Q: The target is a YokE-like PH domain-containing protein from Enterococcus, possibly a single domain of it.

Target sequence: MGLFSRKPPKKSTEGLSKKIKNETGYELREKLLETLLNYIKPNSKVFGIISFDYDSYLIFTDQYFLAVRENGRYLEEYSINEIDNIEYHQVFLKKEIIIEIRDNIYTFNKIADSETAEQVVNRVINQIQFNDYI

Starting minibinder: MRITLSELFRIFRFLRRRFRDVDLYRRVRGNRTIYTLLVRDGGYTYALRYYLRRLPDGSYRYYARFRRLRTRDFNAR

Co-folded model of the target and the binder:
Amino acid sequence: MGLFSRKPPKKSTEGLSKKIKNETGYELREKLLETLLNYIKPNSKVFGIISFDYDSYLIFTDQYFLAVRENGRYLEEYSINEIDNIEYHQVFLKKEIIIEIRDNIYTFNKIADSETAEQVVNRVINQIQFNDYI
Amino acid sequence: MRITLSELFRIFRFLRRRFRDVDLYRRVRGNRTIYTLLVRDGGYTYALRYYLRRLPDGSYRYYARFRRLRTRDFNAR
């Protein structure tokens, strides 16, 4: 029994919370952790979490990233190896990340923390086999 | 594709008058500068990228690449 009296603790979120805190320094809200329990694989390292559009997140691991909207109401997973291009875009007040996967472009707007976004995007660029034959 | 940088800015200015969602983004990475012009219209994003590399002698090499991409939007509810 955890420190929380007679209400049953929400199982297994403590392990995930600790993993994410250790790997990124982030403490995520309980509702988001509950959503992520089935999507964060134990053998993947979470290296970046980017908040966008107030209640949504991009969560990057060394193998895949998750696009999580509305605190977990909508979630999609993409392989890092499928990313053709990723850019952080800041023009005036517009802050967005674009991610190109094959013939699709995904836009994630209203990025909350520009510095984190730039760091994570650069980390992804270094990981993907980006063709610099330009 | 062969366009000059001043032609890129002229295209950007022209497109901004005609379309609602036109952005020009500049990113510097080492000796490279990448301009990304995005026009979002009709479920597609038209991306024109201008790659500029500064050489040690002070000259530049450049080229442009165009893509048409299907717009996928995680911001809709």

A: All the structures and outcomes that follow are model predictions, with no experimental test behind them.

Q: The first trial mutates the binder with R49A, Y51Q and R77H. What happens?

A: Computed binding drops sharply. In the starting design, R49 on the third strand forms salt bridges with target E87 and E100, Y51 rests against target I134, and R77 in the tail pairs with target D55. The variant cannot be placed reliably. Removing those charge pairs is a plausible cause, but no mutation is isolated.

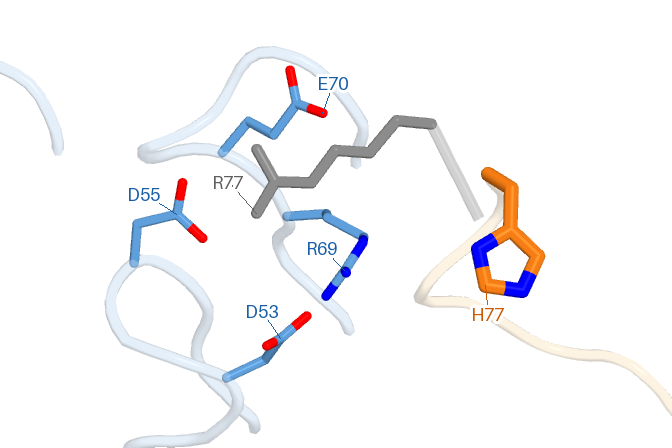
R77H near target D53, D55, R69 and E70, with the variant laid onto the earlier pose; the old side chain is gray, the new one orange and the target's residues blue. Dashes in these pictures mark polar contacts in a single prediction; the text goes by what most predictions agree on, which may be fewer bonds.

Q: What about R49M, R53Q and R72N?

A: Predicted affinity is far lower, and the binding position is uncertain. Methionine offers length but no charge for the target's glutamates. Also replaced are R53, which hydrogen-bonds to the backbone of target I134, and fourth-strand R72, which lies against target N104 and Y106.

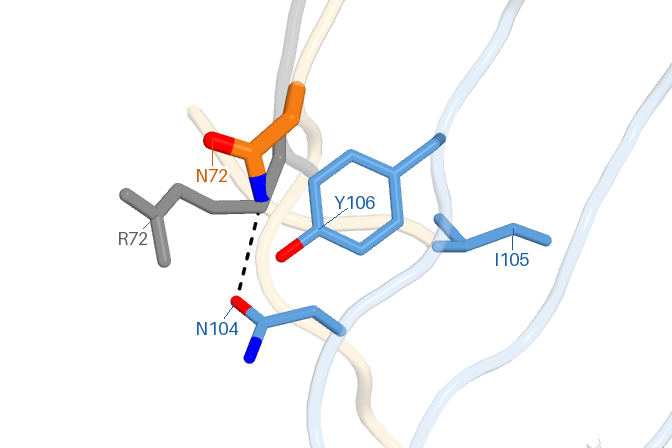
R72N beside target N104, I105 and Y106.

Q: How do L24I, T36Q and Y63A fare?

A: Computed binding goes down a long way. On the second strand, Q36 keeps threonine's hydrogen bond to target E87, but A63 only grazes target I134, where tyrosine made firm contact. I24 loses a faint touch. The binder shifts, breaking its D21 salt bridge to target K94, so keeping one hydrogen bond does not guarantee the same fit.

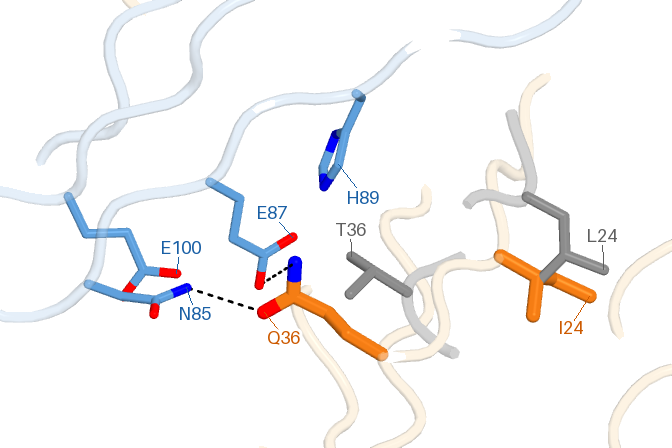
T36Q and L24I with target N85, E87, H89 and E100.

Q: And R20A, L69F and R72I?

A: Predicted affinity is higher, and this design becomes the template. F69 covers the same target residues as leucine, E100 and D103 through I105, with a broader ring. I72 keeps arginine's contacts and adds a backbone hydrogen bond to target T107, as does binder F74. Isoleucine favors strands, so it may help extend the pairing between the proteins. Position 20 makes no lasting contact either way, and the gain belongs to the set.

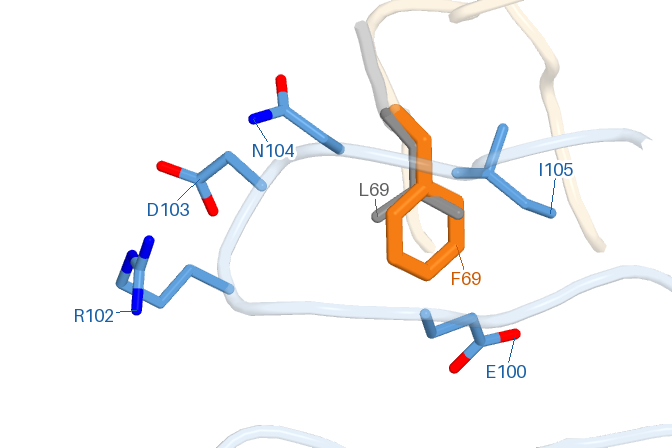
L69F against target E100, R102, D103, N104 and I105.

Q: On that template, what do R40N, R61Y and Y63N do?

A: They bring computed binding down. N40 gives up a salt bridge to target E96, and N63 loses tyrosine's contact and hydrogen bond with target Y133. Position 61 stays off the interface. Those losses seem to outweigh any relief from removing R40's charge near target K94.

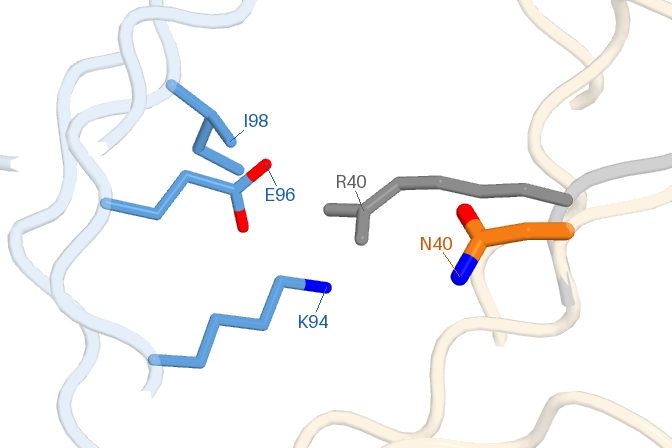
R40N near target K94, E96 and I98.

Q: What comes of L24V, R53K and R77K?

A: Predicted affinity is about the same, and the template stays. V24 brushes target V91 as leucine did, while K53 loses touch with target I134. K77 drops a salt bridge to target E76 and a backbone hydrogen bond to target R69, though binder A76 picks up a similar hydrogen bond. These arginine contacts appear dispensable.

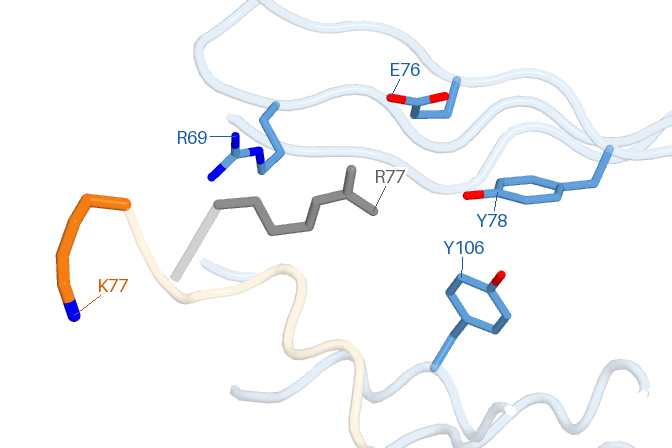
R77K with target R69, E76, Y78 and Y106.

Q: Suppose the mutations are Y51W, F69V and R70K?

A: Computed binding falls steeply, with no dependable placement. Valine may be too small for the target patch that F69 covers, or tryptophan may fit poorly where Y51 meets target I134. R70 bonds to target D103 and I105 through its backbone, which lysine could in principle do too.

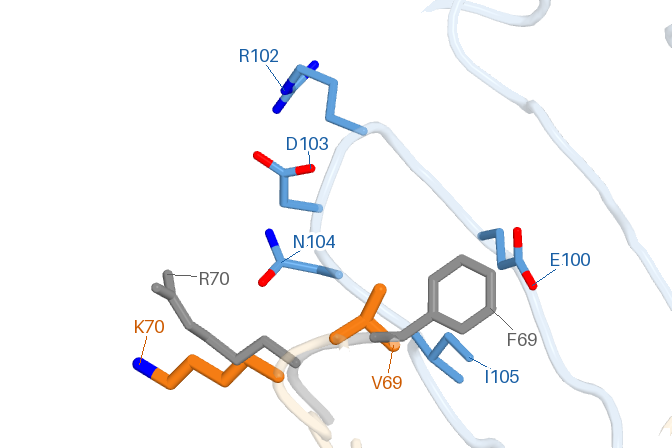
F69V and R70K along target E100, R102, D103, N104 and I105.

Q: What about R49H, L52Y and I72K?

A: Predicted affinity is much lower, and the model cannot settle on a complex. Histidine is shorter than arginine and mostly uncharged, a poor substitute between target E87 and E100. Lysine also replaces the isoleucine beside target Y106, while L52 has no regular target contact to lose.

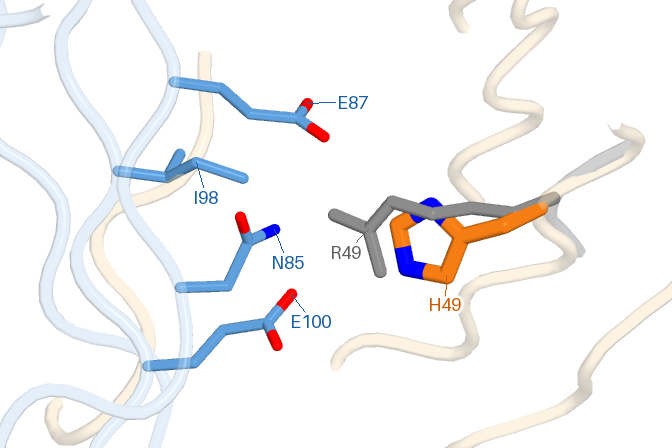
R49H near target N85, E87, I98 and E100, with the variant laid onto the earlier pose.

Q: How does the binder take R32Y, F69W and F74I?

A: Computed binding goes down heavily. Y32 actually gains contacts with target F130, D132 and I134, and W69 keeps phenylalanine's neighbors. In the tail, however, I74 loses F74's backbone hydrogen bonds to target R69 and T107, and binder R67 loses its salt bridge to target D103. The new contacts apparently cannot offset the disturbance around the fourth strand.

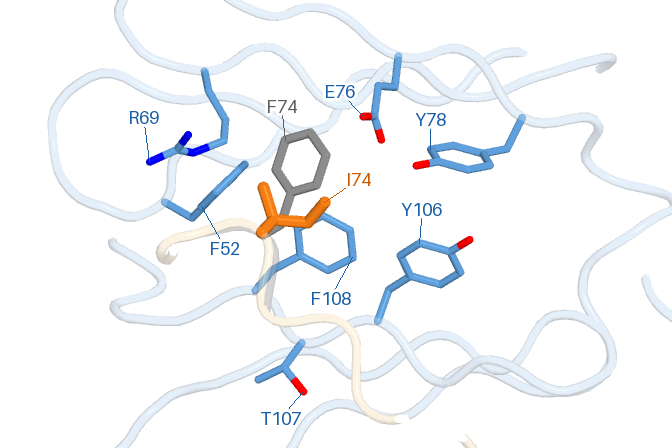
F74I among target F52, R69, E76, Y78, Y106, T107 and F108.

Q: And Y25L, T36V and D73T?

A: The result is a far lower predicted affinity. On the first strand, L25 keeps target H89 but no longer reaches V91. V36 has no hydroxyl to offer target E87, and binder R27 loses its salt bridge to that residue. T73 gains a hydrogen bond to target T107. Poorer polar support for the target's glutamate may contribute to the drop.

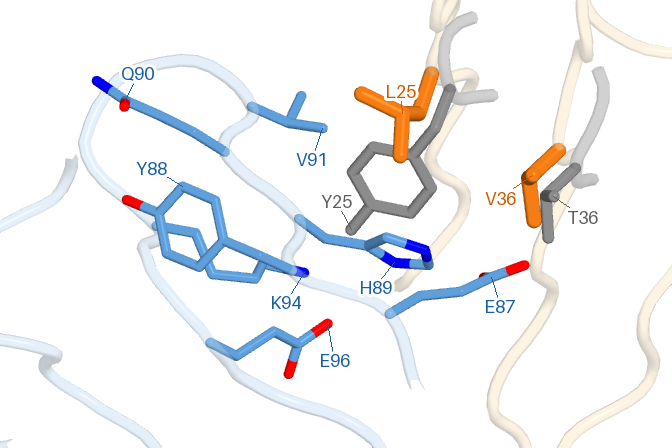
Y25L and T36V facing target E87, Y88, H89, Q90, V91, K94 and E96.

Q: What do R49D, L52M and R77S give?

A: A large fall in computed binding. D49 loses the salt bridges to target E87 and E100 and brings a like charge toward them. Binder R67 switches from target D103 to E100, perhaps filling the vacancy. S77 loses its hold on target E76 and R69, but similar losses were tolerated with lysine, and M52 makes no lasting contact. The charge reversal is the likeliest cause.

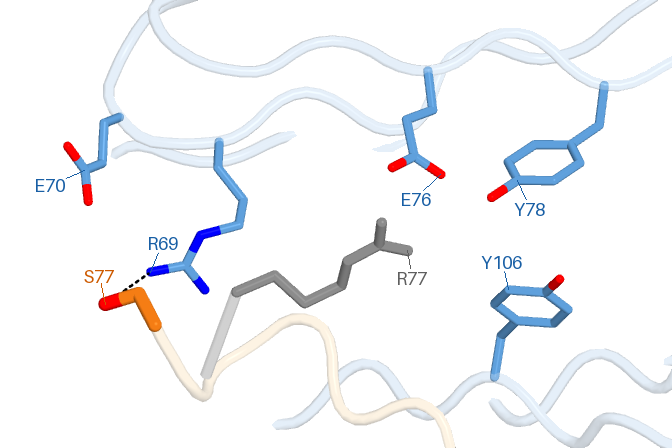
R77S near target R69, E70, E76, Y78 and Y106.

Q: What happens with L52Y, R61M and A76G?

A: Predicted affinity is sharply lower. Positions 52 and 61 stay off the target, and G76 gives up only a light touch on target R69. Elsewhere, binder F74 loses its backbone bond to target T107. Glycine might loosen the tail, but the contacts do not explain a drop this large.

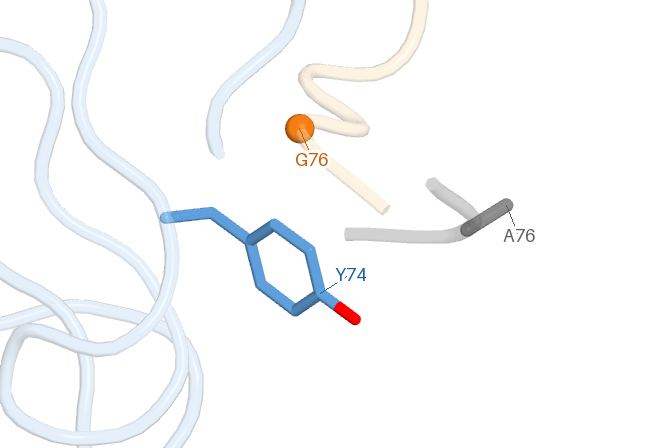
A76G near target Y74, with the old binder laid onto the new pose.

Q: How about R49N, R53K and I72V?

A: Computed binding is far down. V72 retains isoleucine's contacts, and K53 loses target I134, as it did earlier at no evident cost. That points toward N49, which is short, neutral and no longer engages target E87 or E100.

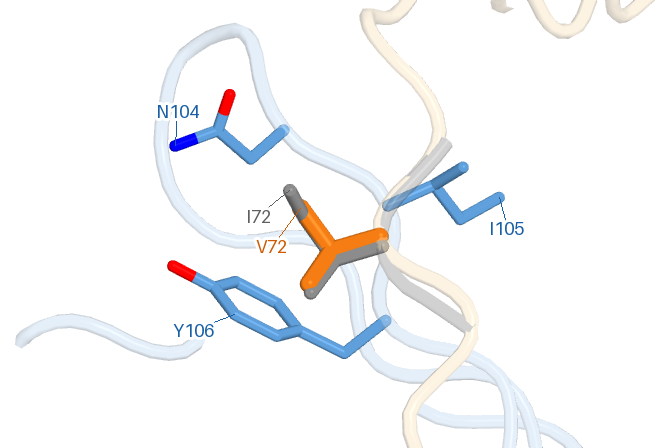
I72V beside target N104, I105 and Y106.

Q: What is the effect of L8Y, I34V and T36S?

A: Computed binding goes up, and these mutations are carried into the template. S36 hydrogen-bonds to target E87, which threonine only skimmed in the previous template. A small hydroxyl side chain may approach the carboxylate more easily than threonine, valine or glutamine. Neither helix position 8 nor strand position 34 holds the target before or after, though either could contribute through the fold.

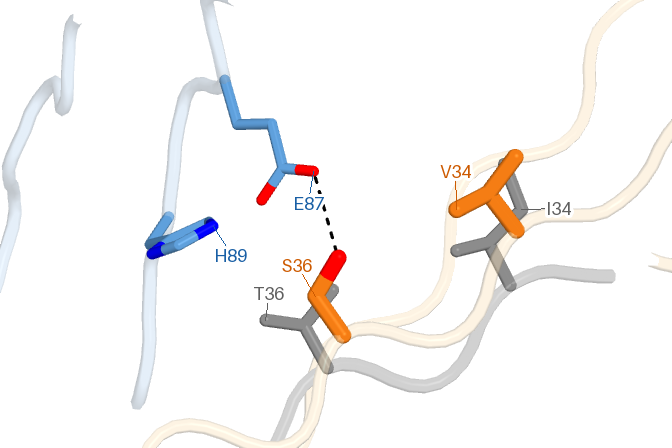
T36S and I34V with target E87 and H89.

Q: From there, what do Y25H, N31D and R61V do?

A: Predicted affinity hardly moves, so the template is kept. H25 stays against target H89 but loses V91, V61 gains contact with target I134, and loop position 31 remains off the interface. The changes may offset each other, and the V91 contact looks optional.

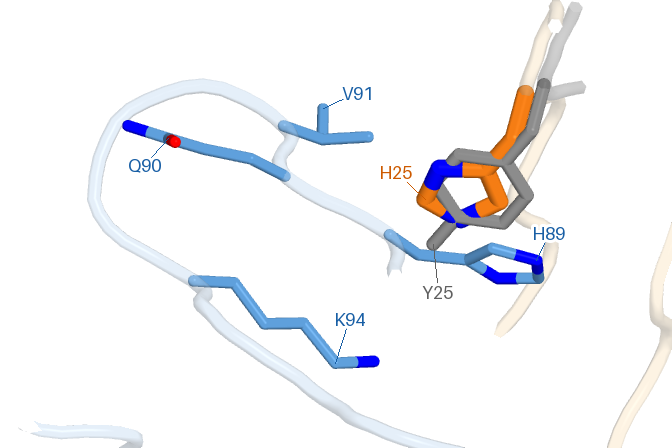
Y25H near target H89, Q90, V91 and K94.

Q: And R29D, I72V and F74G?

A: Computed binding is essentially unchanged, and the template stands. D29 loses target I125, while V72 preserves the strand pairing. G74 gives up all of the ring's contacts with target F52, A67, R69, E76 and F108, yet keeps the backbone bond to T107. That bond, missing with isoleucine, may matter more than the ring.

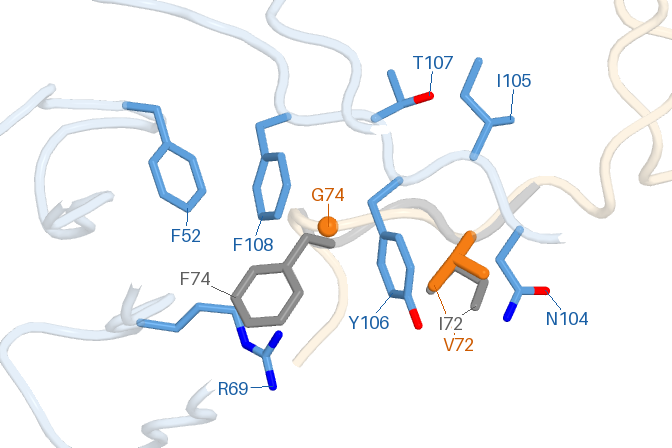
F74G and I72V with target F52, R69 and N104 through F108.

Q: What about R40Y, F69T and F74Y?

A: Predicted affinity is much lower, and no trustworthy complex emerges. Y40 cannot form arginine's salt bridge to target E96, T69 is much smaller than the ring lying over target E100 and D103 through I105, and Y74 adds a hydroxyl among close neighbors. Any of them could be responsible.

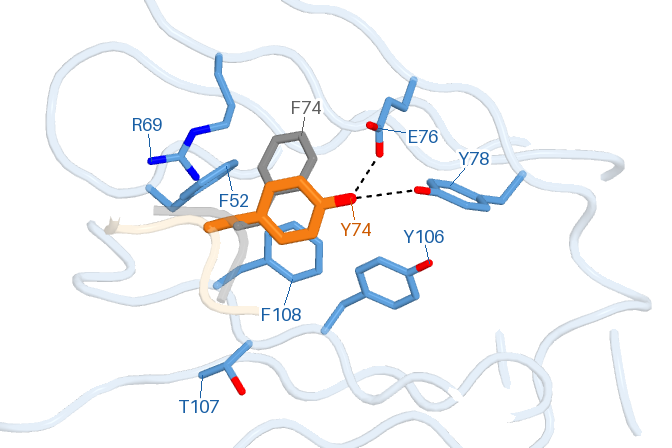
F74Y among target F52, R69, E76, Y78, Y106, T107 and F108.

Q: Which design is best overall?

A: The template carrying L8Y, R20A, I34V, T36S, L69F and R72I. Its predicted affinity is higher than the starting design's, and its interface is modelled with confidence.

Final sequence: MRITLSEYFRIFRFLRRRFADVDLYRRVRGNRTVYSLLVRDGGYTYALRYYLRRLPDGSYRYYARFRRFRTIDFNAR

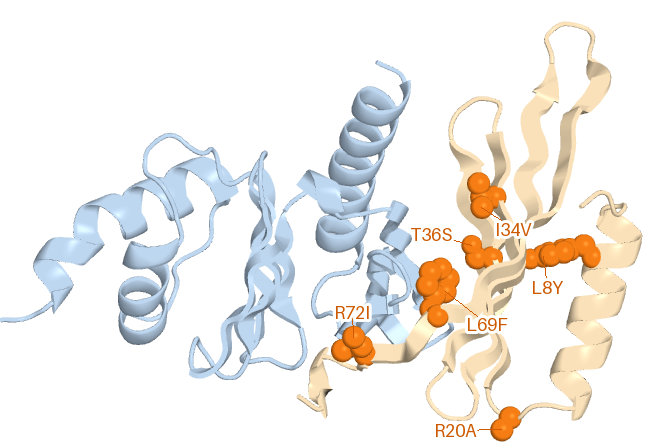
The whole final complex, with the target pale blue, the binder pale orange and side chains that differ from the start as orange spheres.

Q: What does this target want from a binder?

A: The predictions favor backbone pairing from binder positions 70, 72 and 74 to the target's D103 through T107 stretch. Phenylalanine suits position 69, and isoleucine or valine suits 72. Designs with valine, threonine or tryptophan at 69 all do much worse, though each carries other mutations.

They also favor complementary charges, above all R49 for target E87 and E100, since every design replacing it shows a large fall in computed binding. A small hydrogen-bond donor at 36 supports target E87, R40 pairs with target E96, and binder D21 and D23 meet target K94.

Positions 29, 53 and 77 appear more forgiving, and the ring at 74 can be spared. The predictions argue against neutral or acidic residues at 49 and against changes that disturb the strand pairing, even when they add contacts elsewhere.